The target is a DUF488 domain-containing protein from Euryarchaeota.

Target sequence: MKSIYSIGTSEKSAEEFFNLLKESNITKIIDIRRHNTSQLAGFSKKDDLRYFLKEICNAEYEHETSIATPETLLNKYKKDRDWAYYEKEFNKLLRDPSLKTTYNKMLEDKHTICLLCSENKPDKCHRRLILEYIKNNIQDIKIIHLMKK

Starting binder sequence: NDDDAEMSAAENLELIRFMFDQIGWRRVRDLLRMMRADALADPNVSPATLRQLRGRRRAYDQVLRERGLSDQ

In silico complex, binder last:
């Protein structure tokens, strides 16, 4: 059974963030943020993050926008924080048959994969929705959300 | 927003101390030089990105001094 991990950048120091990745032997980060140049955390901006992941963790970095929140849904959620609406609409997007290639690429990848987004907790984050969709509809996986101890 | 979030001076020091411990000062030096070179080669680089890189260089210089090291 393949394990797929997730992590959020918020509420962690750089040391805490990279140690979580190292402790789980993560070898590839798949960044699922729509915008990876945003002001969320300085170490997590894409130009910096790629360098730090390679040097600190010997890990690869990819930006996968096909499973990032669409701009309009993201902007709406930022304004109203309506998780029920967001969850419903995002789950519809995950059913797009064109995404089967993306899911299979992750499942067939030899790397130890970790999905990256900004939110600290997975509860109201698309990283959880993606992994649960894969587990329930594509292939059984072990889902591991990395959190500070 | 064109201005990226900057790490504070304290956050930069924590990062650089951690990196010195993980990969050593020579690799940190070379990494920061490469990041600056890449940023300067980008015609669309923001002033905020350049300020961030300067802050990291200052943190690198400070940690070097704290540990009694010199790269000169």
């Amino acid at each position: 059974m393949k394990s797929i991990y997730s992590i959020g950048t918020s509420e962690k120091s750089a040391e805490e963030f990279f140690n979580l990745l190292k402790e789980s032997n993560i070898t590839k980060i798949i960044d699922i943020r729509r915008h990876n140049t945003s002001q969320l955390a300085g170490f997590s901006k894409k130009d910096d993050l790629r360098y730090f992941l390679k040097e600190i963790c010997n890990a690869e970095y990819e930006h996968e926008t096909s499973i990032a929140t669409p701009e309009t849904l993201l902007n709406k959620y930022k304004k109203d924080r309506d998780w029920a609406y967001y969850e419903k609409e995002f789950n519809k997007l995950l059913r797009d048959p064109s995404l089967k290639t993306t899911y299979n690429k992750m499942l067939e990848d030899k790397h130890t994969i970790c999905l990256l987004c900004s939110e600290n907790k997975p509860d109201k984050c698309h990283r959880r929705l993606i992994l649960e969709y894969i587990k329930n509809n594509i292939q059984d996986i072990k889902i591991i959300h990395l959190m500070k101890k | 927003n064109d201005d990226d979030a900057e790490m504070s001076a304290a956050e930069n020091l924590e990062l650089i101390r951690f990196m010195f411990d993980q990969i050593g000062w020579r690799r940190v030096r070379d990494l920061l030089r490469m990041m600056r070179a890449d940023a300067l080669a980008d015609p669309n680089v923001s002033p905020a990105t350049l300020r961030q890189l300067r802050g990291r260089r200052r943190a690198y210089d400070q940690v070097l001094r704290e540990r009694g090291l010199s790269d000169q």

Every structure, contact and verdict given here is a prediction model's view of the interface, not something measured in a lab.

Problem: Is binding to the target diminished in the mutant carrying alanine 5 to tyrosine and aspartate 38 to tryptophan?

Solution: Yes, it is predicted to be far weaker than in the starting design, which serves as the first reference and stays in place. Position 5 lies in the binder's N-terminal loop, where Ala5 only grazes the target's Gln39, Leu40 and Gly42; Tyr5 settles against Gln39 and Gly42. In helix 2, Asp38 hydrogen-bonds to the target's Tyr51, while Trp38 stacks against Asp47 and Tyr51 instead. Losing that polar partner for Tyr51 may be part of the cost, but the two substitutions are not separated.

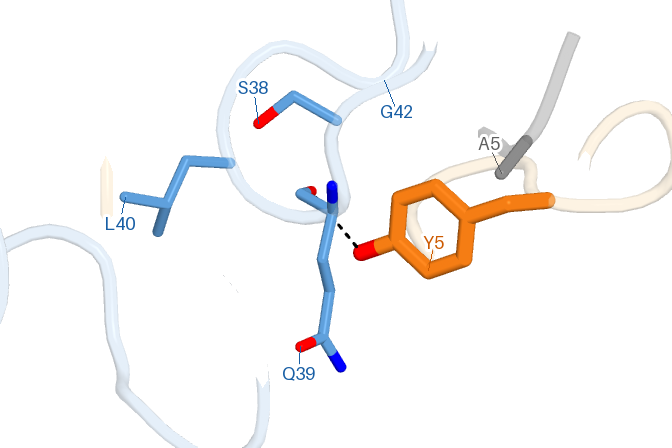
Close-up of alanine 5 to tyrosine, with the old side chain in gray, the new one in orange and the target's Ser38, Gln39, Leu40 and Gly42 in blue. Only one of the repeated predictions is pictured each time, with dashes for its possible hydrogen bonds; a bond that most other predictions lack is treated as absent in the text.

Problem: Is binding to the target worse or better with glutamine 22 to alanine?

Solution: Neither; it is predicted to be about unchanged, and the reference stays. Gln22, in helix 1, hydrogen-bonds to the target's Lys22, and Ala22 has no steady contact at all. The hydrogen bond probably contributes little on its own, though the predicted pose also shifts, which blurs the comparison.

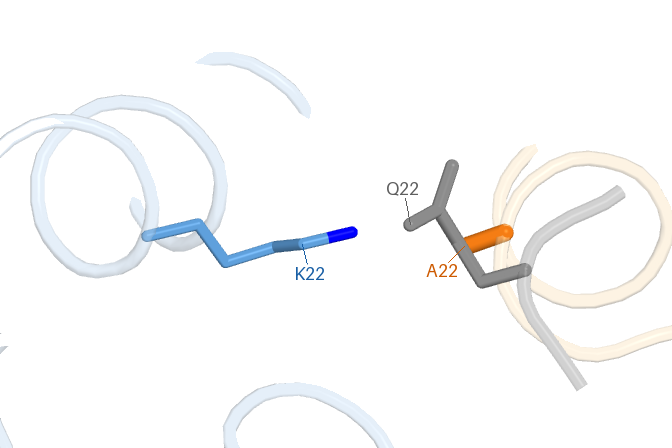
Close-up of glutamine 22 to alanine, with the target's Lys22.

Problem: Could you be kind and say whether after arginine 56 to tyrosine the binder attaches to the target better than before?

Solution: Yes, it is predicted to attach better, and this mutant becomes the reference. Arg56, in helix 3, forms a salt bridge with the target's Asp48 and lies against Phe52. Tyr56 gives up the salt bridge but hydrogen-bonds to Asp48, and it packs against both Asp48 and Phe52. A likely reason is that tyrosine offers an aromatic ring to Phe52 while still having a polar group for Asp48.

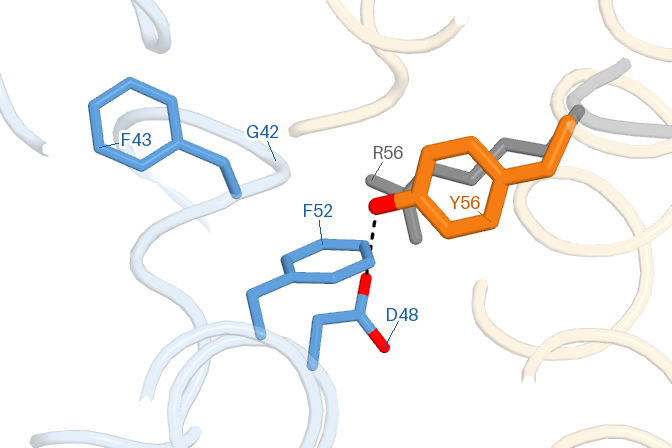
Close-up of arginine 56 to tyrosine, with the target's Gly42, Phe43, Asp48 and Phe52.

Problem: Were the binder to carry methionine 7 to phenylalanine and methionine 35 to tryptophan, how would it fare against the target relative to the running best?

Solution: Likely far worse than the reference, which is kept. In the N-terminal loop, Met7 and Phe7 both rest on the target's Gly42. In helix 2, Met35 and Trp35 both touch Asp48, Tyr51 and Phe52. The contacts therefore do not explain the predicted loss. The added bulk may fit poorly, but nothing shows which substitution is responsible.

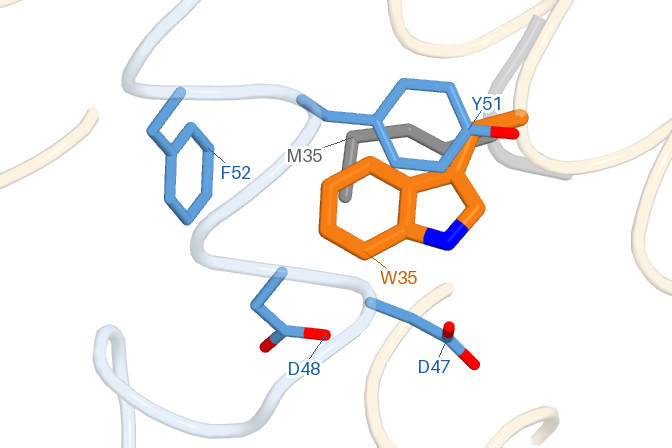
Close-up of methionine 35 to tryptophan, with the target's Asp47, Asp48, Tyr51 and Phe52.

Problem: Can I order phenylalanine 18 to tyrosine with methionine 19 to glutamate without worrying about losing binding?

Solution: No, binding is predicted to drop sharply, so the reference is unchanged. Both positions are in helix 1. In the reference, Phe18 packs among the target's Glu15, Phe18, Asn19 and Ile56, and Met19 covers Phe52 and Ile56. For the mutant, the model finds no arrangement it trusts, so there are no new contacts to read. Glu19 would set a negative charge beside nonpolar Phe52 and Ile56, which is a plausible cause.

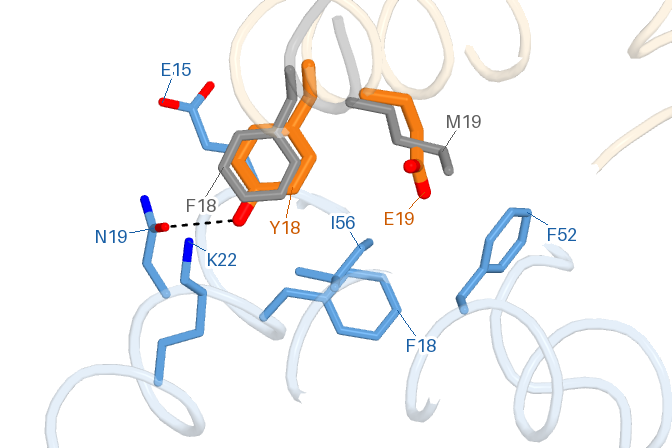
Close-up of phenylalanine 18 to tyrosine and methionine 19 to glutamate, with the target's Glu15, Phe18, Asn19, Lys22, Phe52 and Ile56.

Problem: Would leucine 15 to histidine, methionine 19 to tyrosine and aspartate 38 to leucine make the binder better?

Solution: Probably not; the mutant looks far worse in prediction, and the reference holds. In helix 1, Leu15 packs against the target's Ala14 and Phe52, and Met19 against Phe52 and Ile56. In helix 2, Asp38 hydrogen-bonds to Tyr51 and lies against it. None of the three replacements is placed reliably. Polar His15 in a nonpolar spot may hurt, but the blame cannot be divided among the three.

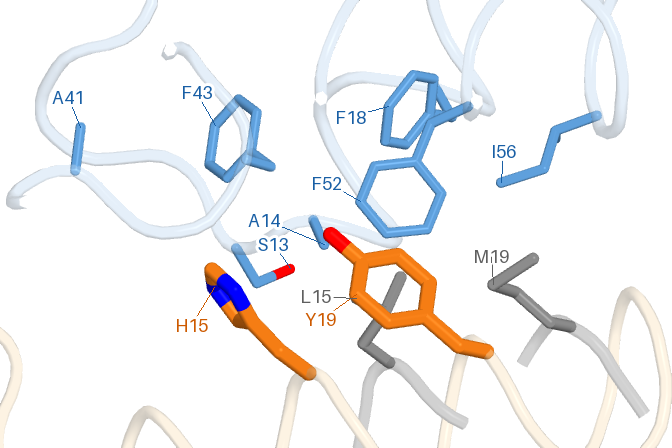
Close-up of methionine 19 to tyrosine and leucine 15 to histidine, with the target's Ser13, Ala14, Phe18, Ala41, Phe43, Phe52 and Ile56.

Problem: Is binding to the target diminished in the mutant with phenylalanine 18 to tyrosine and aspartate 38 to methionine?

Solution: No, it is predicted to be essentially undiminished, though not improved, so the reference remains. Tyr18 keeps every contact of Phe18, with the target's Glu15, Phe18, Asn19 and Ile56, and adds a hydrogen bond to Asn19. Met38 loses the hydrogen bond to Tyr51 and merely brushes it. The binder's Glu14 also comes near the target's Glu15, an unfavorable pairing of like charges. Perhaps the gain at 18 offsets the losses.

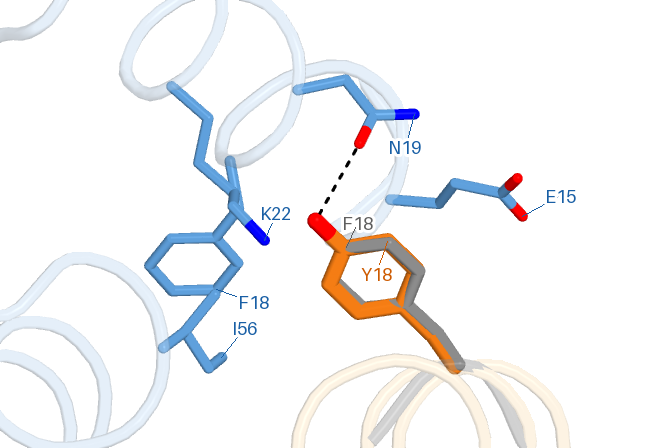
Close-up of phenylalanine 18 to tyrosine, with the target's Glu15, Phe18, Asn19, Lys22 and Ile56.

Problem: Is binding to the target worse or better with aspartate 3 to phenylalanine, leucine 15 to lysine and tyrosine 56 to phenylalanine?

Solution: Worse, and by a large margin in prediction; the reference is retained. Asp3, in the N-terminal loop, has only slight contact with the target's Gln39 and Leu40. Leu15 packs on Ala14 and Phe52, and Tyr56 hydrogen-bonds to Asp48 while lying against it and Phe52. The mutant's pose is too uncertain to show what replaces these. Lys15 would bring a charge to a nonpolar patch, a likely contributor, but the three substitutions are judged only together.

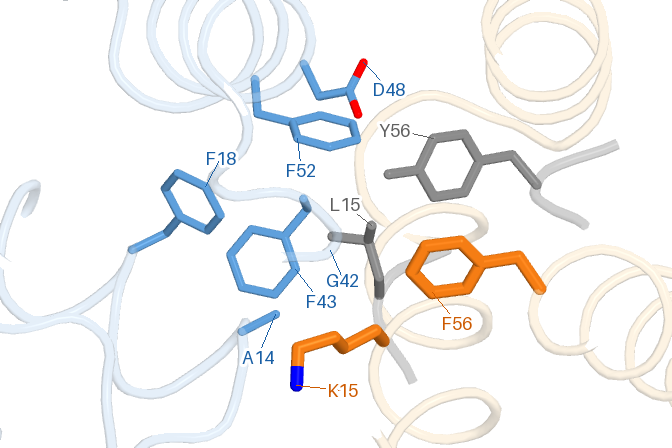
Close-up of leucine 15 to lysine and tyrosine 56 to phenylalanine, with the target's Ala14, Phe18, Gly42, Phe43, Asp48 and Phe52.

Problem: Could you be kind and say whether after glutamate 14 to aspartate the binder attaches to the target better than before?

Solution: No, about as before, according to the prediction, and the reference is not replaced. Position 14 is in helix 1, and neither Glu14 nor Asp14 holds a steady contact with the target here. The substitution keeps the negative charge and only shortens the side chain, so a flat result is unsurprising.

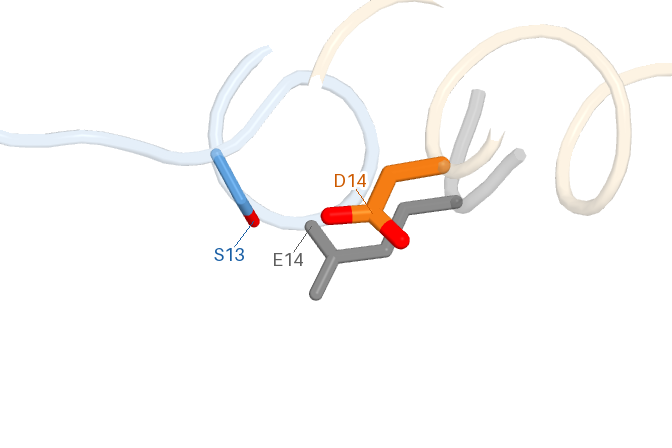
Close-up of glutamate 14 to aspartate, with the target's Ser13.

Problem: Were the binder to carry phenylalanine 18 to leucine and aspartate 38 to phenylalanine, how would it fare against the target relative to the running best?

Solution: Likely far worse than the reference, which stands. Phe18 normally packs among the target's Glu15, Phe18, Asn19 and Ile56, and Asp38 hydrogen-bonds to Tyr51. Neither replacement appears in a pose worth trusting. Leu18 is nonpolar but lacks the aromatic ring, which may matter here; Phe38 cannot offer its side chain to Tyr51 as a hydrogen-bonding partner, so the fault could lie at either site.

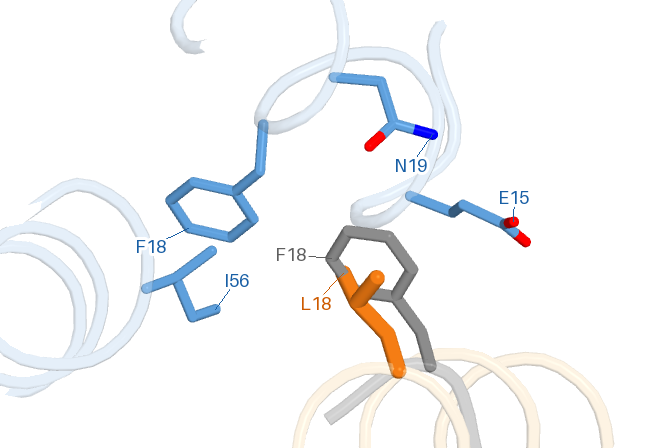
Close-up of phenylalanine 18 to leucine, with the target's Glu15, Phe18, Asn19 and Ile56.

Problem: Can I order methionine 7 to alanine without worrying about losing binding?

Solution: Yes, binding should hold steady by prediction, though with no gain, so the reference keeps Met7. That loop side chain rests on the target's Gly42, whereas Ala7 has only light contact with Ala41 and Gly42. Over in helix 2, Arg27 loses its hydrogen bond to the backbone of the target's Glu55. Since the result is flat, the bulk of Met7 probably contributes little.

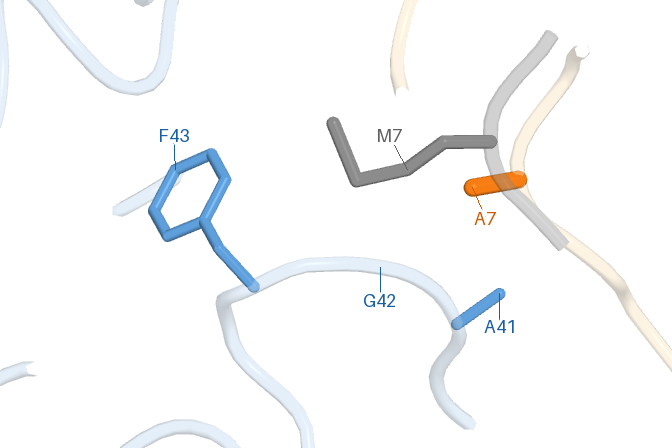
Close-up of methionine 7 to alanine, with the target's Ala41, Gly42 and Phe43.

Problem: Would leucine 15 to isoleucine, arginine 27 to lysine and leucine 31 to phenylalanine make the binder better?

Solution: Probably not; it looks far worse in prediction, and the reference survives. In helix 1, Ile15 loses the target's Phe52 and only skims Ala14. In helix 2, Lys27 keeps the salt bridge with Glu55 but not the side chain's hydrogen bond to the Glu55 backbone; its own backbone now bonds to Tyr51. Phe31 trades Glu55 for Asp48 while keeping Tyr51 and Phe52. Nearby, the binder's Phe18 swaps Asn19 for Ala14, and Met35 loses Asp48 and Tyr51. This disturbed packing may be the cost, with no single substitution singled out.

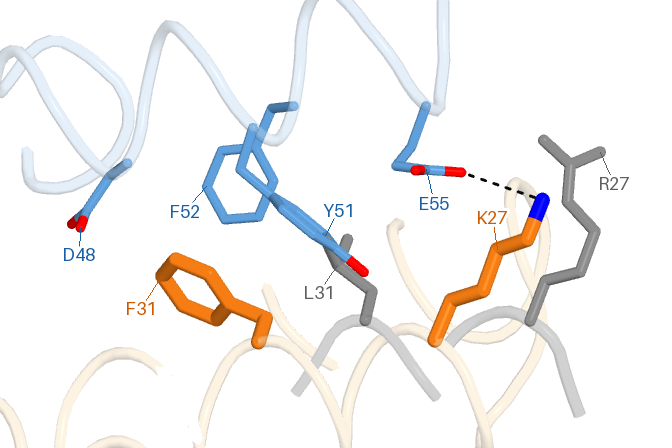
Close-up of leucine 31 to phenylalanine and arginine 27 to lysine, with the target's Asp48, Tyr51, Phe52 and Glu55.

Problem: Is binding to the target diminished in the methionine 19 to leucine mutant?

Solution: Yes, diminished, in prediction, and the reference stays. Leu19 touches the same target residues as Met19, Phe52 and Ile56. Arg27 loses its hydrogen bond to the Glu55 backbone, but the same loss accompanies alanine at position 7 without harm. The contacts thus leave the result largely unexplained; leucine's different shape may simply fit less well.

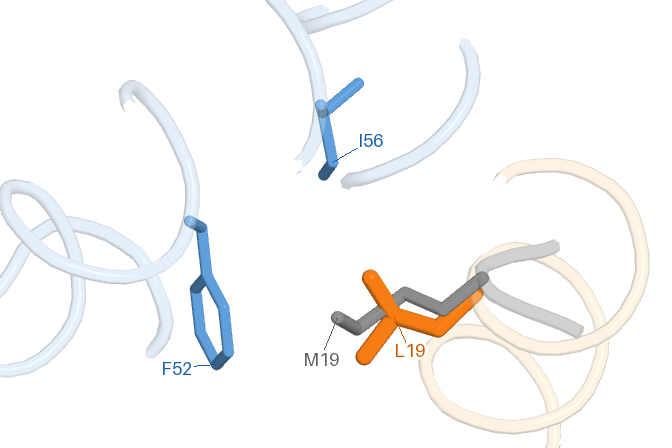
Close-up of methionine 19 to leucine, with the target's Phe52 and Ile56.

Problem: Is binding to the target worse or better with alanine 5 to arginine, phenylalanine 18 to asparagine and threonine 49 to glutamine?

Solution: Worse, by a wide predicted margin, so the reference is kept. In the loop, Ala5 packs on the target's Gln39 and Leu40, but Arg5 hardly meets them. In helix 1, Asn18 retains only Glu15 of Phe18's four partners. In helix 3, Gln49 hydrogen-bonds to Lys45 and Asp48, where Thr49 merely grazes Lys45, and the binder's Gln22 gains a hydrogen bond to Asn19. These polar gains do not rescue the mutant. Losing the large nonpolar ring at 18 is a likely cause, though not an isolated one.

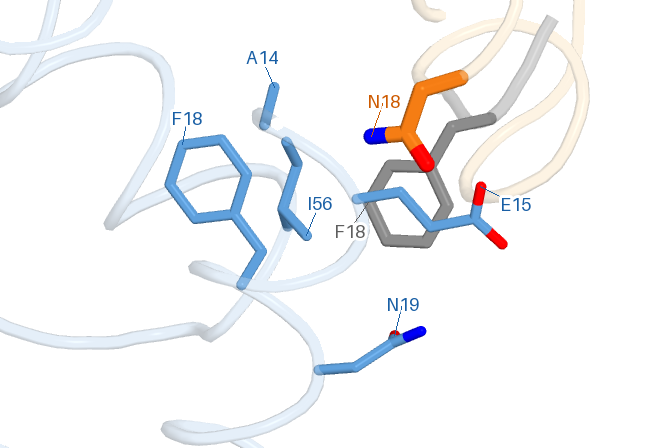
Close-up of phenylalanine 18 to asparagine, with the target's Ala14, Glu15, Phe18, Asn19 and Ile56.

Problem: Could you be kind and say whether after glutamate 6 to valine, methionine 7 to alanine and methionine 19 to alanine the binder attaches to the target better than before?

Solution: Yes, it is predicted to attach better, and it becomes the new reference. Position 6, in the loop, has no steady target contact before or after. Ala7 only grazes Gly42, and Ala19 gives up Phe52 and just reaches Ile56. Meanwhile the binder's Glu14 packs on the target's Ala14 and hydrogen-bonds to the backbone of Ala14 and Glu15. Those new polar contacts may outweigh the trimmed ones. Alanine 7 alone is neutral earlier, but the shares of the other two substitutions stay unknown.

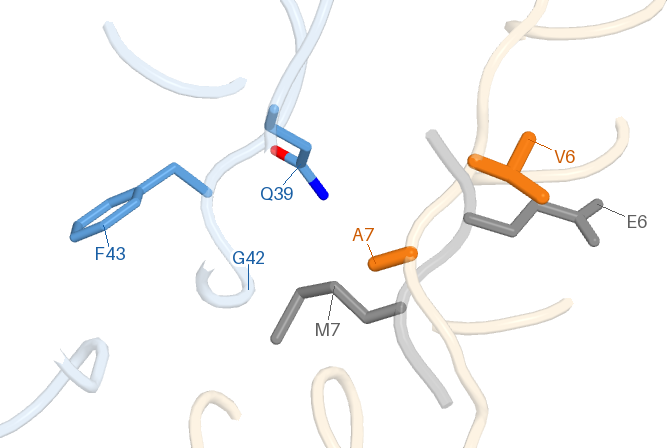
Close-up of methionine 7 to alanine and glutamate 6 to valine, with the target's Gln39, Gly42 and Phe43.

Problem: Were the binder to carry alanine 5 to proline and glutamine 62 to arginine, how would it fare against the target relative to the running best?

Solution: Likely better than the reference, so this mutant takes over that role. Ala5 only skims the target's Lys45, while Pro5 packs on Gln39, Leu40 and Ala41. Next to it, Asp4 gains a hydrogen bond to the Gln39 backbone and a salt bridge with Lys45. In helix 3, Gln52 gains a hydrogen bond to the Gly42 backbone, while position 62 touches nothing steadily either way. The opposite charges of Asp4 and Lys45 plausibly help, but the two substitutions are tested only as a pair.

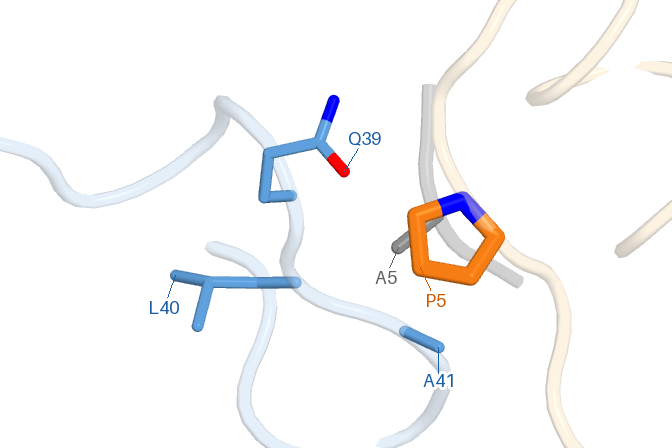
Close-up of alanine 5 to proline, with the target's Gln39, Leu40 and Ala41.

Problem: Can I order tyrosine 56 to arginine without worrying about losing binding?

Solution: No, binding likely drops, in prediction, and the reference keeps Tyr56. Arg56 forms a salt bridge with the target's Asp48 and hydrogen-bonds to the Gly42 backbone, but no longer packs on Phe52. Gln52 gains a hydrogen bond to Asp48, while Asp4 loses its salt bridge with Lys45 and Glu14 its hydrogen bond to Ser13. As when tyrosine first replaces arginine here, the aromatic residue is favored, probably because its ring suits Phe52.

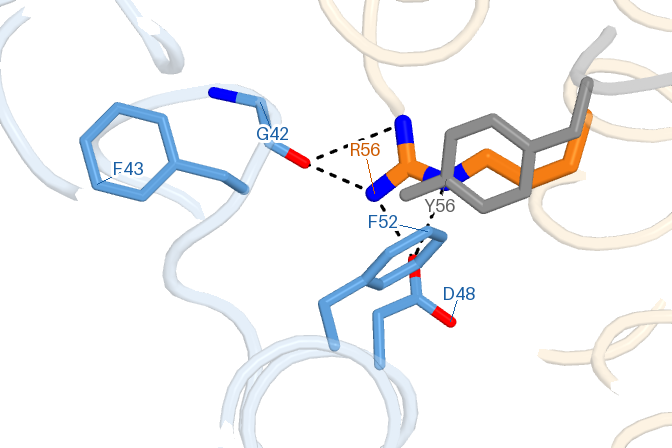
Close-up of tyrosine 56 to arginine, with the target's Gly42, Phe43, Asp48 and Phe52.

Problem: Would aspartate 4 to glutamate, proline 5 to methionine and alanine 19 to lysine make the binder better?

Solution: Probably not; it looks far worse in prediction, and the reference is untouched. Asp4 hydrogen-bonds to Gln39, both side chain and backbone, and forms a salt bridge with Lys45. Pro5 packs on Gln39, Leu40 and Ala41, and Ala19 lightly touches Ile56. The model gives no dependable placement for the replacements. Lys19 would put a charge by nonpolar Ile56, a possible cause, but the three substitutions cannot be told apart.

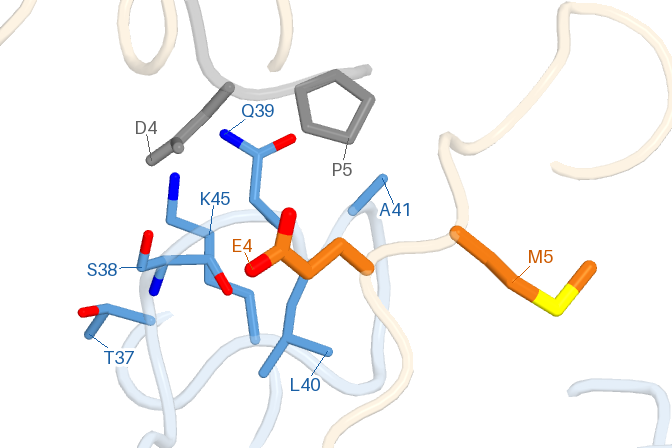
Close-up of aspartate 4 to glutamate and proline 5 to methionine, with the mutant laid onto the earlier design's pose and the target's Thr37, Ser38, Gln39, Leu40, Ala41 and Lys45 drawn.

The best design overall is therefore the reference carrying proline 5, valine 6, alanine 7, alanine 19, tyrosine 56 and arginine 62, predicted to bind far better than the starting design.

Final binder sequence: NDDDPVASAAENLELIRFAFDQIGWRRVRDLLRMMRADALADPNVSPATLRQLRGYRRAYDRVLRERGLSDQ

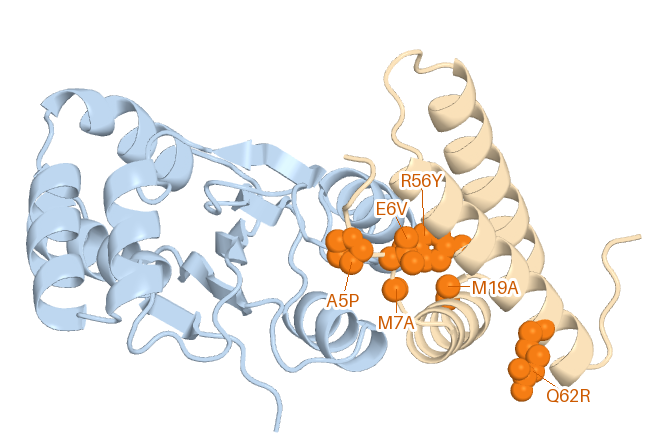
The whole final complex, with the target pale blue, the binder pale orange and the side chains that differ from the start shown as orange spheres.

What does this target want from a binder? The predictions favor a nonpolar helix 1 face against the target's Ala14, Phe52 and Ile56. Leucine at 15 is the safest choice, since histidine, lysine and isoleucine all appear in losing combinations. Position 18 favors an aromatic ring: phenylalanine serves well and tyrosine can be tolerated, while leucine and asparagine occur only in failures. Position 19 accepts alanine within an improved combination; leucine alone is worse than methionine, and charged residues there are best avoided.

In helix 2, Arg27 pairs with the target's Glu55, while Leu31 and Met35 pack around Tyr51 and Phe52; the larger replacements tried at 31 and 35 accompany losses. Asp38 offers Tyr51 a polar partner, and of its nonpolar replacements only methionine, alongside tyrosine 18, holds level.

In helix 3, position 56 gives the clearest lesson: tyrosine beats arginine in both directions, combining a ring for Phe52 with a hydrogen bond to Asp48. In the loop, the predictions favor an acid at 4 facing Lys45 and compact proline at 5, though proline's benefit is not isolated from arginine 62. Positions 7 and 22 tolerate alanine, so effort is better spent elsewhere.